Sequential replacements in an 86-residue minibinder against an HTH arsR-type domain-containing protein from Bacillota

The target was an HTH arsR-type domain-containing protein from Bacillota.

Target sequence: MPKNETIDHEALIKSVSAALPPEETIDLMTNMLKTFGDKTRAKILYALFESELRVLDIASILNMSQSSVSHQLRALKEAKLVKNRKVGKEVIYSLADEHIIRIFRLVLEHVTESNYLK
Starting binder sequence: HLSKKAKRAQPAVNYLFGLADYILFNVAEDDEDEEIVDKLDDFLEKVEDKIDADAAADDDDDEETYDEFYERLMEAEDFLYERFLQ

Co-folded model of the target and the binder:
């Protein structure tokens, strides 16, 4: 037998409400997702998913000016999606960490699965 | 058409965009630091926009303007190193 044949919706509402994360956590989550939702930023993230790149490489790939790419990268840094490092005079951009790589990979896999594209 | 002086400015602009981004990502600690980088970024965009416009134009560019830009770019590099990268 199911443990509860009649759902007590008031108890369920209290349980789910108590399990919600704090508003600050919700704000952080939604800000990250909004940043992912920009088409230009998604293209930059995809390029960095494939390889570490300089700003000039990204600009060439996307047919954008260096200043425009730098602005996009700053927005991505604010959302903690990318990082950079200096190697001599070169500055190299990459995805921020393994969590970001896994998230991007999962989104990409989800939207390219045969069930989704059908 | 781009003069020799404008062509020299482009690599300097490219380098300083990278350096400013590196500072913003890794070194800047407060709003004052970020404002400094933002002001440099505004100047770099102005120079980049002028280079792009002059490259597309039929007329020769203004070489004296590019001498001034180059001097300011070199001063900016020295300032960034002294302030942030020493």
């Amino acid at each position: 037998m199911p443990k509860n044949e009649t759902i007590d919706h008031e108890a369920l509402i209290k349980s789910v409400s108590a399990a919600l994360p704090p508003e600050e956590t919700i704000d952080l989550m939604t800000n990250m997702l909004k940043t992912f939702g920009d088409k230009t930023r998604a293209k930059i993230l995809y390029a960095l998913f494939e390889s570490e790149l300089r700003v000039l490489d990204i600009a060439s790939i996307l047919n954008m000016s260096q200043s425009s790419v730098s602005h996009q990268l700053r927005a991505l840094k604010e959302a903690k999606l990318v990082k950079n490092r200096k190697v001599g005079k070169e500055v190299i951009y990459s995805l921020a960490d393994e969590h970001i790589i896994r998230i991007f990979r999962l989104v990409l896999e989800h939207v390219t699965e045969s069930n989704y594209l059908k | 058409h781009l003069s020799k002086k404008a062509k020299r400015a482009q690599p300097a602009v490219n380098y300083l965009f990278g350096l400013a981004d590196y500072i913003l990502f890794n070194v800047a600690e407060d709003d004052e630091d970020e404002e400094i980088v933002d002001k440099l970024d505004d100047f770099l965009e102005k120079v980049e926009d002028k280079i792009d416009a002059d490259a597309a134009a039929d007329d020769d560019d203004d070489e004296e303007t590019y001498d001034e830009f180059y001097e300011r770019l070199m001063e900016a590099e020295d300032f960034l190193y002294e302030r942030f990268l020493q």

Both the interfaces and the binding effects described here were computed, by scoring structures that a model generated, and none was measured.

The first mutant carried V13L, in helix 1 of the binder. Its modelled interface improved, and L13 entered the baseline. Neither V13 nor L13 held a steady contact with the target, so the gain is not explained by the replaced side chain. Elsewhere, the backbone hydrogen bond from binder N14 to target Q66 was lost, as was a close approach of like charges between binder E34 and target E78.

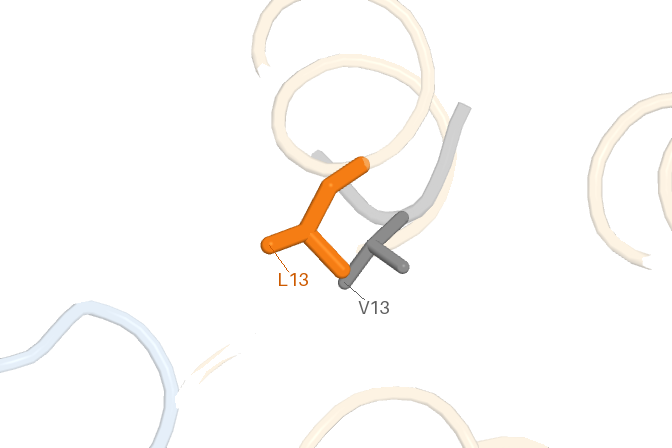
Close-up of V13L, with the old side chain in gray and the new one in orange; target residues would be blue, but none is close enough to be drawn. Each close-up shows one of several predicted models, with close polar atoms joined by dashes; the text follows the consensus of the predictions, so the two can differ.

The replacement F25S, also in helix 1, was expected to give a weaker binder, and the baseline stood. F25 had packed against target L73, R74, K77, V82, K83, N84 and Y93, a broad patch of aliphatic, aromatic and long basic side chains. The model found no reliable placement for S25. A small polar side chain probably could not fill the space left by the ring.

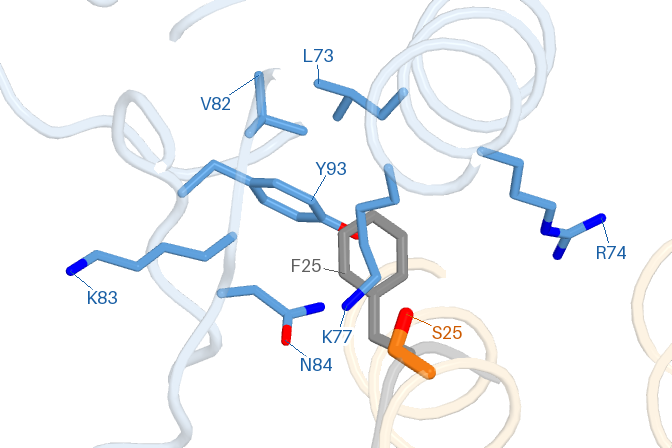
Close-up of F25S with target residues L73, R74, K77, V82, K83, N84 and Y93.

With F25L at the same position, the modelled interface deteriorated sharply, and F25 was kept. Leucine is hydrophobic, yet its placement was no more certain than that of serine. Greasiness alone therefore seems insufficient here, and the flat aromatic ring may matter. The contacts do not show why leucine fared worse than serine.

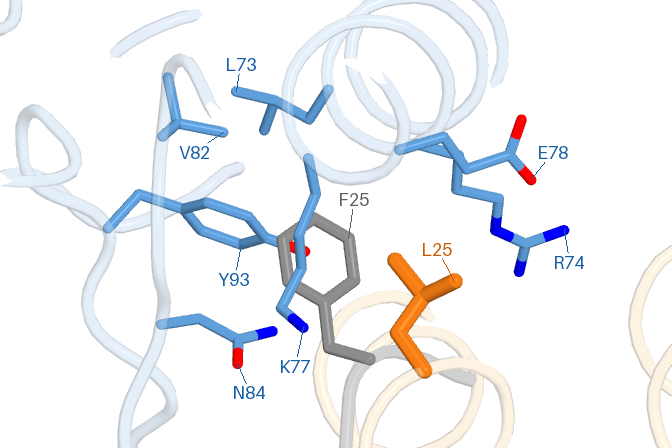
Close-up of F25L with target residues L73, R74, K77, E78, V82, N84 and Y93.

The mutant Y15W/D41E/E48K/E77A was expected to be a much weaker binder, and none of its replacements was retained. In the baseline, Y15 packed on target K89, D41 formed a salt bridge with R74, and the E48 side chain hydrogen-bonded to S67 and to the backbone of Q66 and S67. E77 made only slight contact with K89. No new side chain was placed with confidence. The charge reversal at position 48 may have contributed, but the four effects cannot be separated.

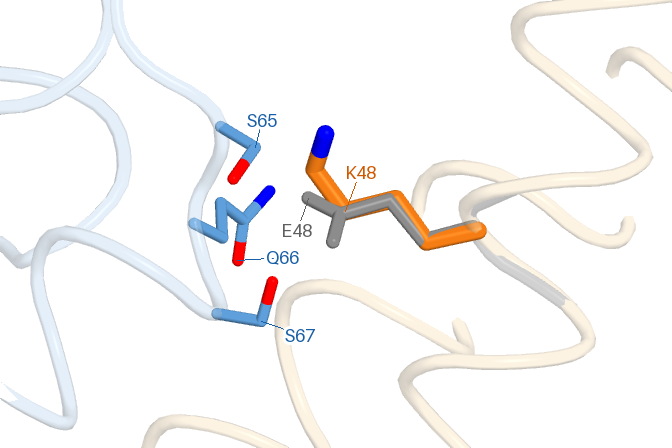
Close-up of E48K, laid onto the pose of the earlier design, with target residues S65, Q66 and S67.

For L24G, in helix 1, the modelled interface became far worse, and L24 remained. This leucine had packed on target R74, presumably against the aliphatic part of that long side chain. Glycine has no side chain with which to replace the contact, and its position was not modelled confidently.

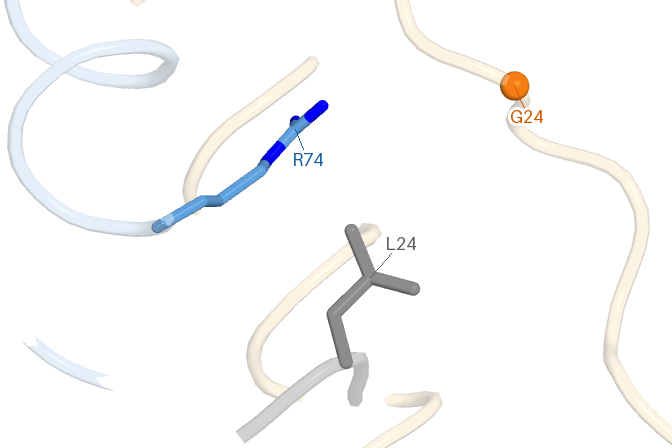
Close-up of L24G, laid onto the pose of the earlier design, with target residue R74.

The mutant Y15D/F17T/G18L/Y22Q combined four helix 1 replacements and was expected to bind much more weakly; the baseline was unchanged. Y15 had packed on K89, F17 on Q66 and S67, and Y22 on R85, K86 and V91, while G18 lay lightly against V91. Three aromatic rings were removed together, which plausibly cost packing, but no single replacement can be blamed. The model was unsure of all four new side chains.

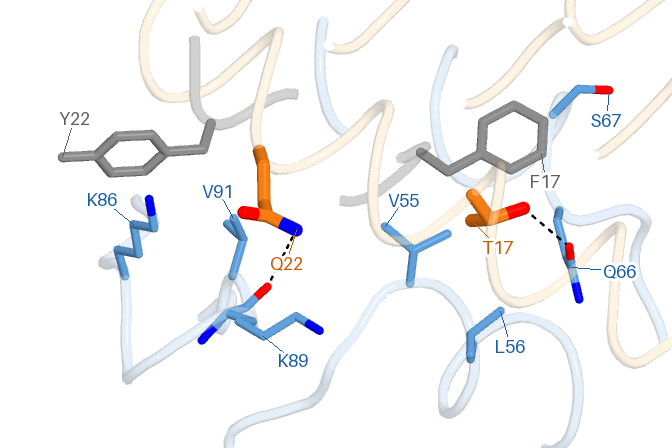
Close-up of F17T and Y22Q with target residues V55, L56, Q66, S67, K86, K89 and V91.

A further replacement of the same phenylalanine, F25Q, also made the modelled interface much worse, and it was discarded. Glutamine has length and can hydrogen-bond, but it is polar and lacks a ring. It was not placed confidently against the patch that F25 had covered, from L73 to Y93. Like serine and leucine, it seems a poor substitute for an aromatic side chain.

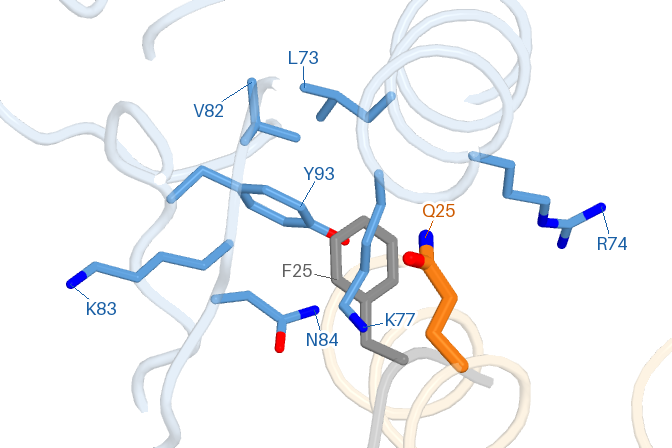
Close-up of F25Q with target residues L73, R74, K77, V82, K83, N84 and Y93.

The mutant N14S/D41E/E77D was expected to be a stronger binder, and all three replacements joined the baseline. N14 had packed on L56 and Q66 and hydrogen-bonded to Q66. The S14 side chain instead hydrogen-bonded to the backbone of V55 and L56, while its own backbone bonded to Q66. E41 preserved the salt bridge that D41 had made with R74, and D77 formed one with K89, where E77 had made only slight contact. The added polar and charged contacts may have helped, though their shares are unknown.

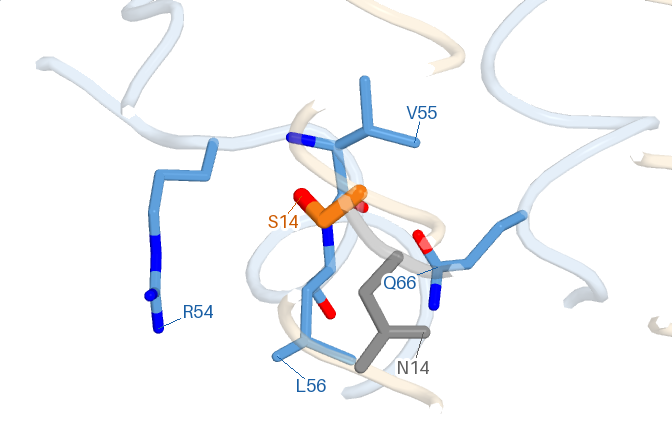
Close-up of N14S with target residues R54, V55, L56 and Q66.

The replacement P11D, near the start of helix 1, improved the modelled interface and was carried forward. P11 had made only a light contact with target L56, whereas D11 formed a salt bridge with R54. An acidic side chain opposite a basic one is a likely reason for the gain. A salt bridge between binder D38 and target R74 also appeared.

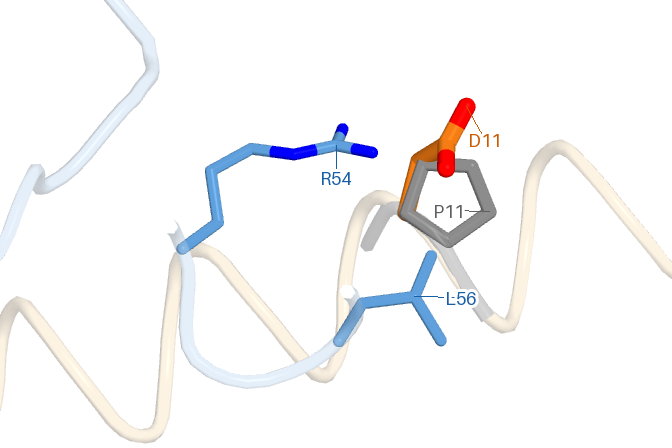
Close-up of P11D with target residues R54 and L56.

The mutant Y15F/F25N/E45S/D77Q was expected to be a far weaker binder, leaving the baseline as it was. By this stage Y15 packed on K86, K89, E90 and V91, F25 on R74, K77 and E78, and E45 on S67, while D77 bridged to K89. None of the replacements had a dependable placement. Losing the ring at position 25 and the charge at position 77 may both have hurt, but the mutant does not isolate either, nor does it show what the tyrosine hydroxyl contributed.

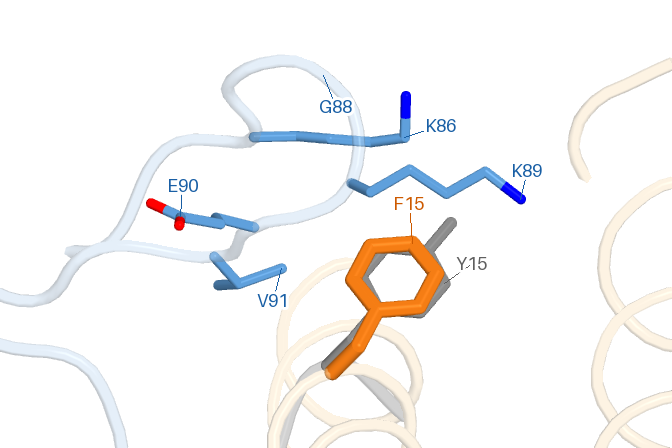
Close-up of Y15F with target residues K86, G88, K89, E90 and V91.

The replacement G18L was tested alone, and the modelled interface deteriorated greatly; G18 stayed. This helix 1 glycine sat lightly against target V55, N84, V91 and Y93. The surroundings look favorable for a hydrophobic side chain, but the bulk of leucine was probably too much for so close an approach. The model did not settle on a position for it.

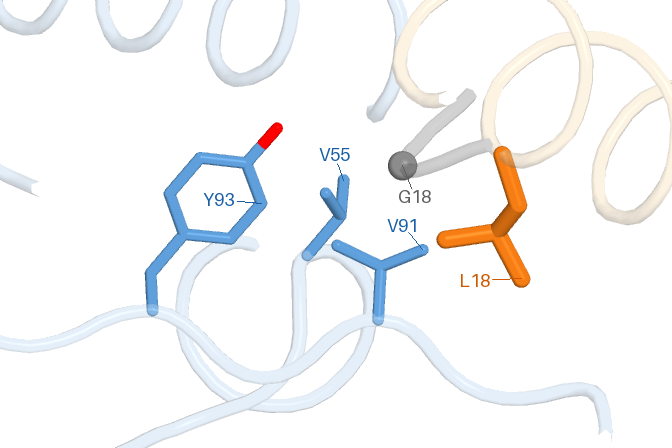
Close-up of G18L with target residues V55, V91 and Y93.

With D21Y, the mutant was expected to bind much more weakly, and D21 was retained. The aspartate had formed a salt bridge with target K77 and a hydrogen bond to Y93. Y21 was placed confidently but packed on S70 and R74 instead. Binder E41 gained a hydrogen bond to H71. Neither new contact appears to have made up for the lost negative charge beside K77.

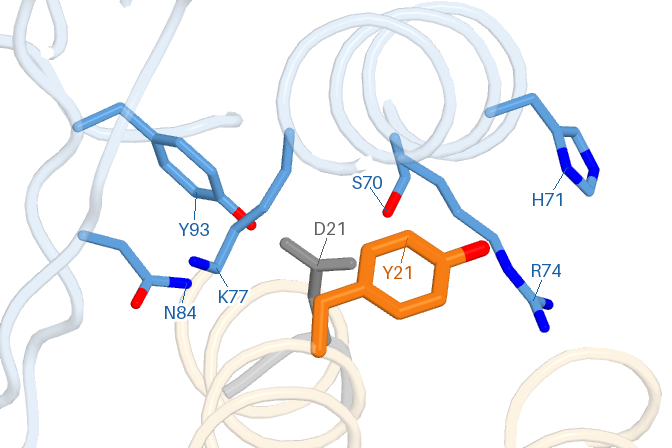
Close-up of D21Y with target residues S70, H71, R74, K77, N84 and Y93.

The mutant F17L/L24M/E45M/D77R had a much poorer modelled interface, and the baseline was kept. F17 had packed on Q66, S67 and S70, but L17 reached only Q66. M24 still packed on R74, M45 made less contact with S67 than E45 had, and R77 lost the salt bridge to K89. The binder also shifted, and D11 no longer bridged to R54. Placing arginine near a lysine was probably unfavorable, but the combination hides the separate effects.

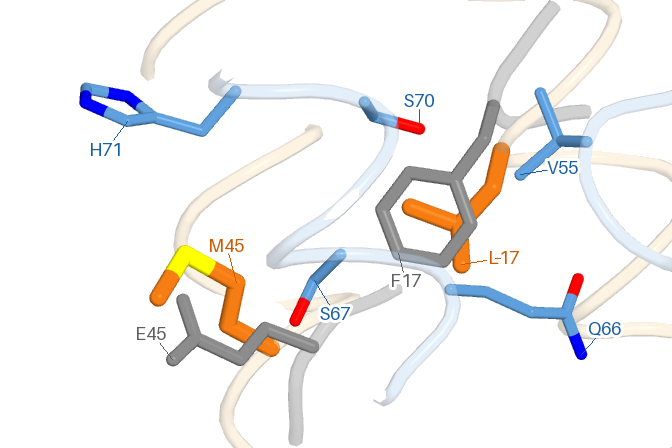
Close-up of F17L and E45M with target residues V55, Q66, S67, S70 and H71.

The mutant Y15H/F17W/G18A was expected to be a far weaker binder, and it was set aside. H15 kept only a light contact with K89, losing the packing of Y15 on K86, E90 and V91. W17 packed on S67 alone, while A18 packed on V91. The salt bridge from D11 to R54 was again absent. Reduced aromatic packing at position 15 is one possible cause, but the larger ring at 17 and the added methyl at 18 cannot be excluded.

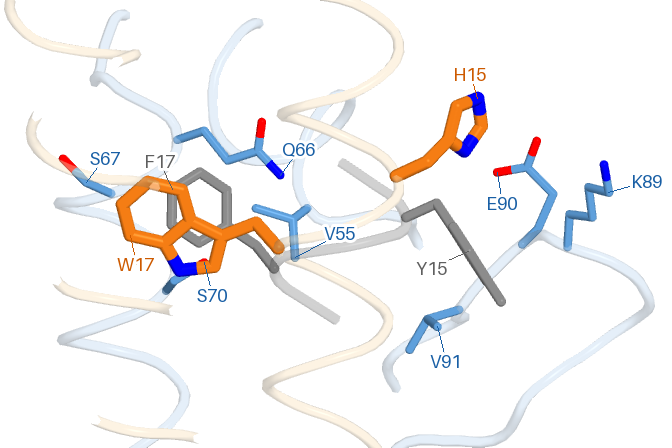
Close-up of Y15H and F17W with target residues V55, Q66, S67, S70, K89, E90 and V91.

The mutant N26D/E34K/I51L/E82R improved the modelled interface, and all four replacements entered the baseline. N26 had only skimmed target K77 and N84, while D26 formed a salt bridge with K77. This pairing of opposite charges is the one visible reason for the gain. Positions 34, 51 and 82 made no steady target contact before or after, so any contribution from them is unexplained.

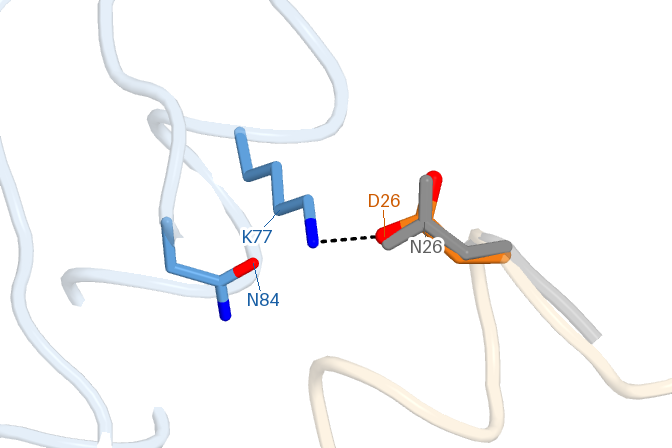
Close-up of N26D with target residues K77 and N84.

The mutant Q10L/E71D/M74D was predicted to bind about as well as the baseline, which was left unchanged. L10 kept the backbone hydrogen bond to target Q66 but lost the one made by the Q10 side chain. Positions 71 and 74, in helix 3, had no steady target contact in either form. The salt bridge from D21 to K77 also disappeared. The contacts do not show what offset these losses.

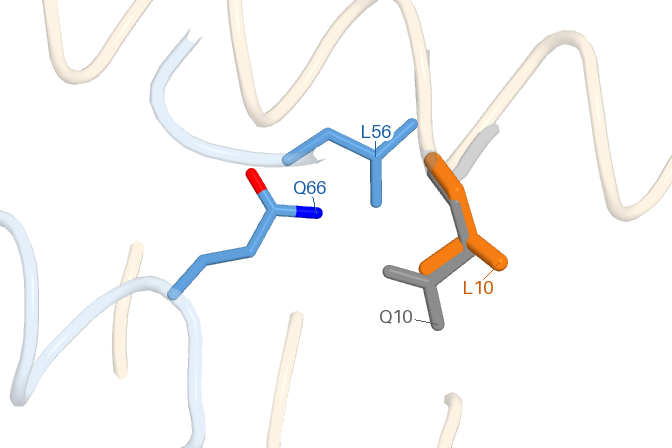
Close-up of Q10L with target residues L56 and Q66.

The replacement E48Q, in helix 2, was expected to give a weaker binder, so E48 remained. The glutamate had packed on S65 and Q66, and its side chain had hydrogen-bonded to S67 and to the backbone of Q66 and S67. Q48, similar in size but uncharged, made only faint contact with Q66 and S67. The negative charge therefore seems important to this network. The salt bridge from D11 to R54 was lost as well.

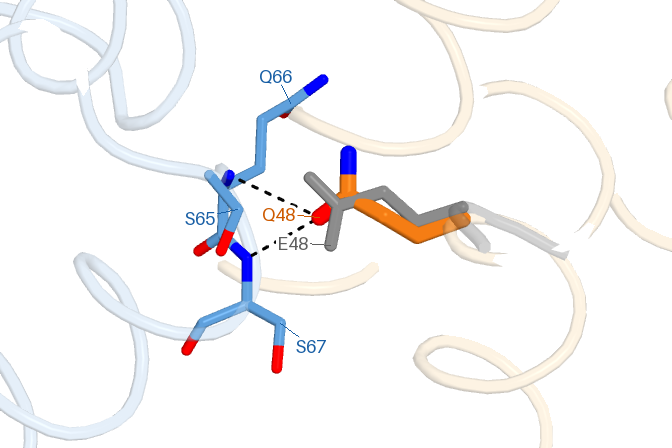
Close-up of E48Q with target residues S65, Q66 and S67.

The overall best design was thus the baseline that carried V13L, N14S, D41E, E77D, P11D, N26D, E34K, I51L and E82R. It was predicted to be a far stronger binder than the starting design.

Final binder sequence: HLSKKAKRAQDALSYLFGLADYILFDVAEDDEDKEIVDKLEDFLEKVEDKLDADAAADDDDDEETYDEFYERLMEADDFLYRRFLQ

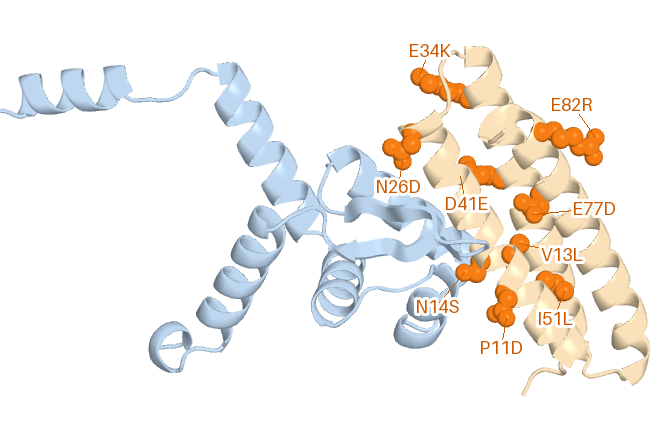
The whole final complex, with the target in pale blue, the binder in pale orange, and the side chains that differ from the start as orange spheres.

Taken together, the predictions favor a binder whose first helix carries most of the interface. Position 25 needs an aromatic side chain against R74, K77 and E78; serine, leucine and glutamine each failed there alone. Position 24 needs a side chain that can pack on R74, and position 18 should stay glycine, since leucine was strongly disfavored. Aromatic residues at 15 and 17 appear useful, although their replacements were tested only in combinations.

The target's basic residues favor acidic partners: D11 for R54, D21 and D26 for K77, E41 for R74 and D77 for K89. Of these, P11D and D21Y were tested singly, so the evidence is firmest at positions 11 and 21. At position 48, glutamate suits S67 and the neighboring backbone better than neutral glutamine. S14 adds small, polar contacts near L56 and Q66, but its benefit was not isolated. The changes to avoid are bulk at position 18, loss of the ring at 25, and loss of negative charge at 21 or 48.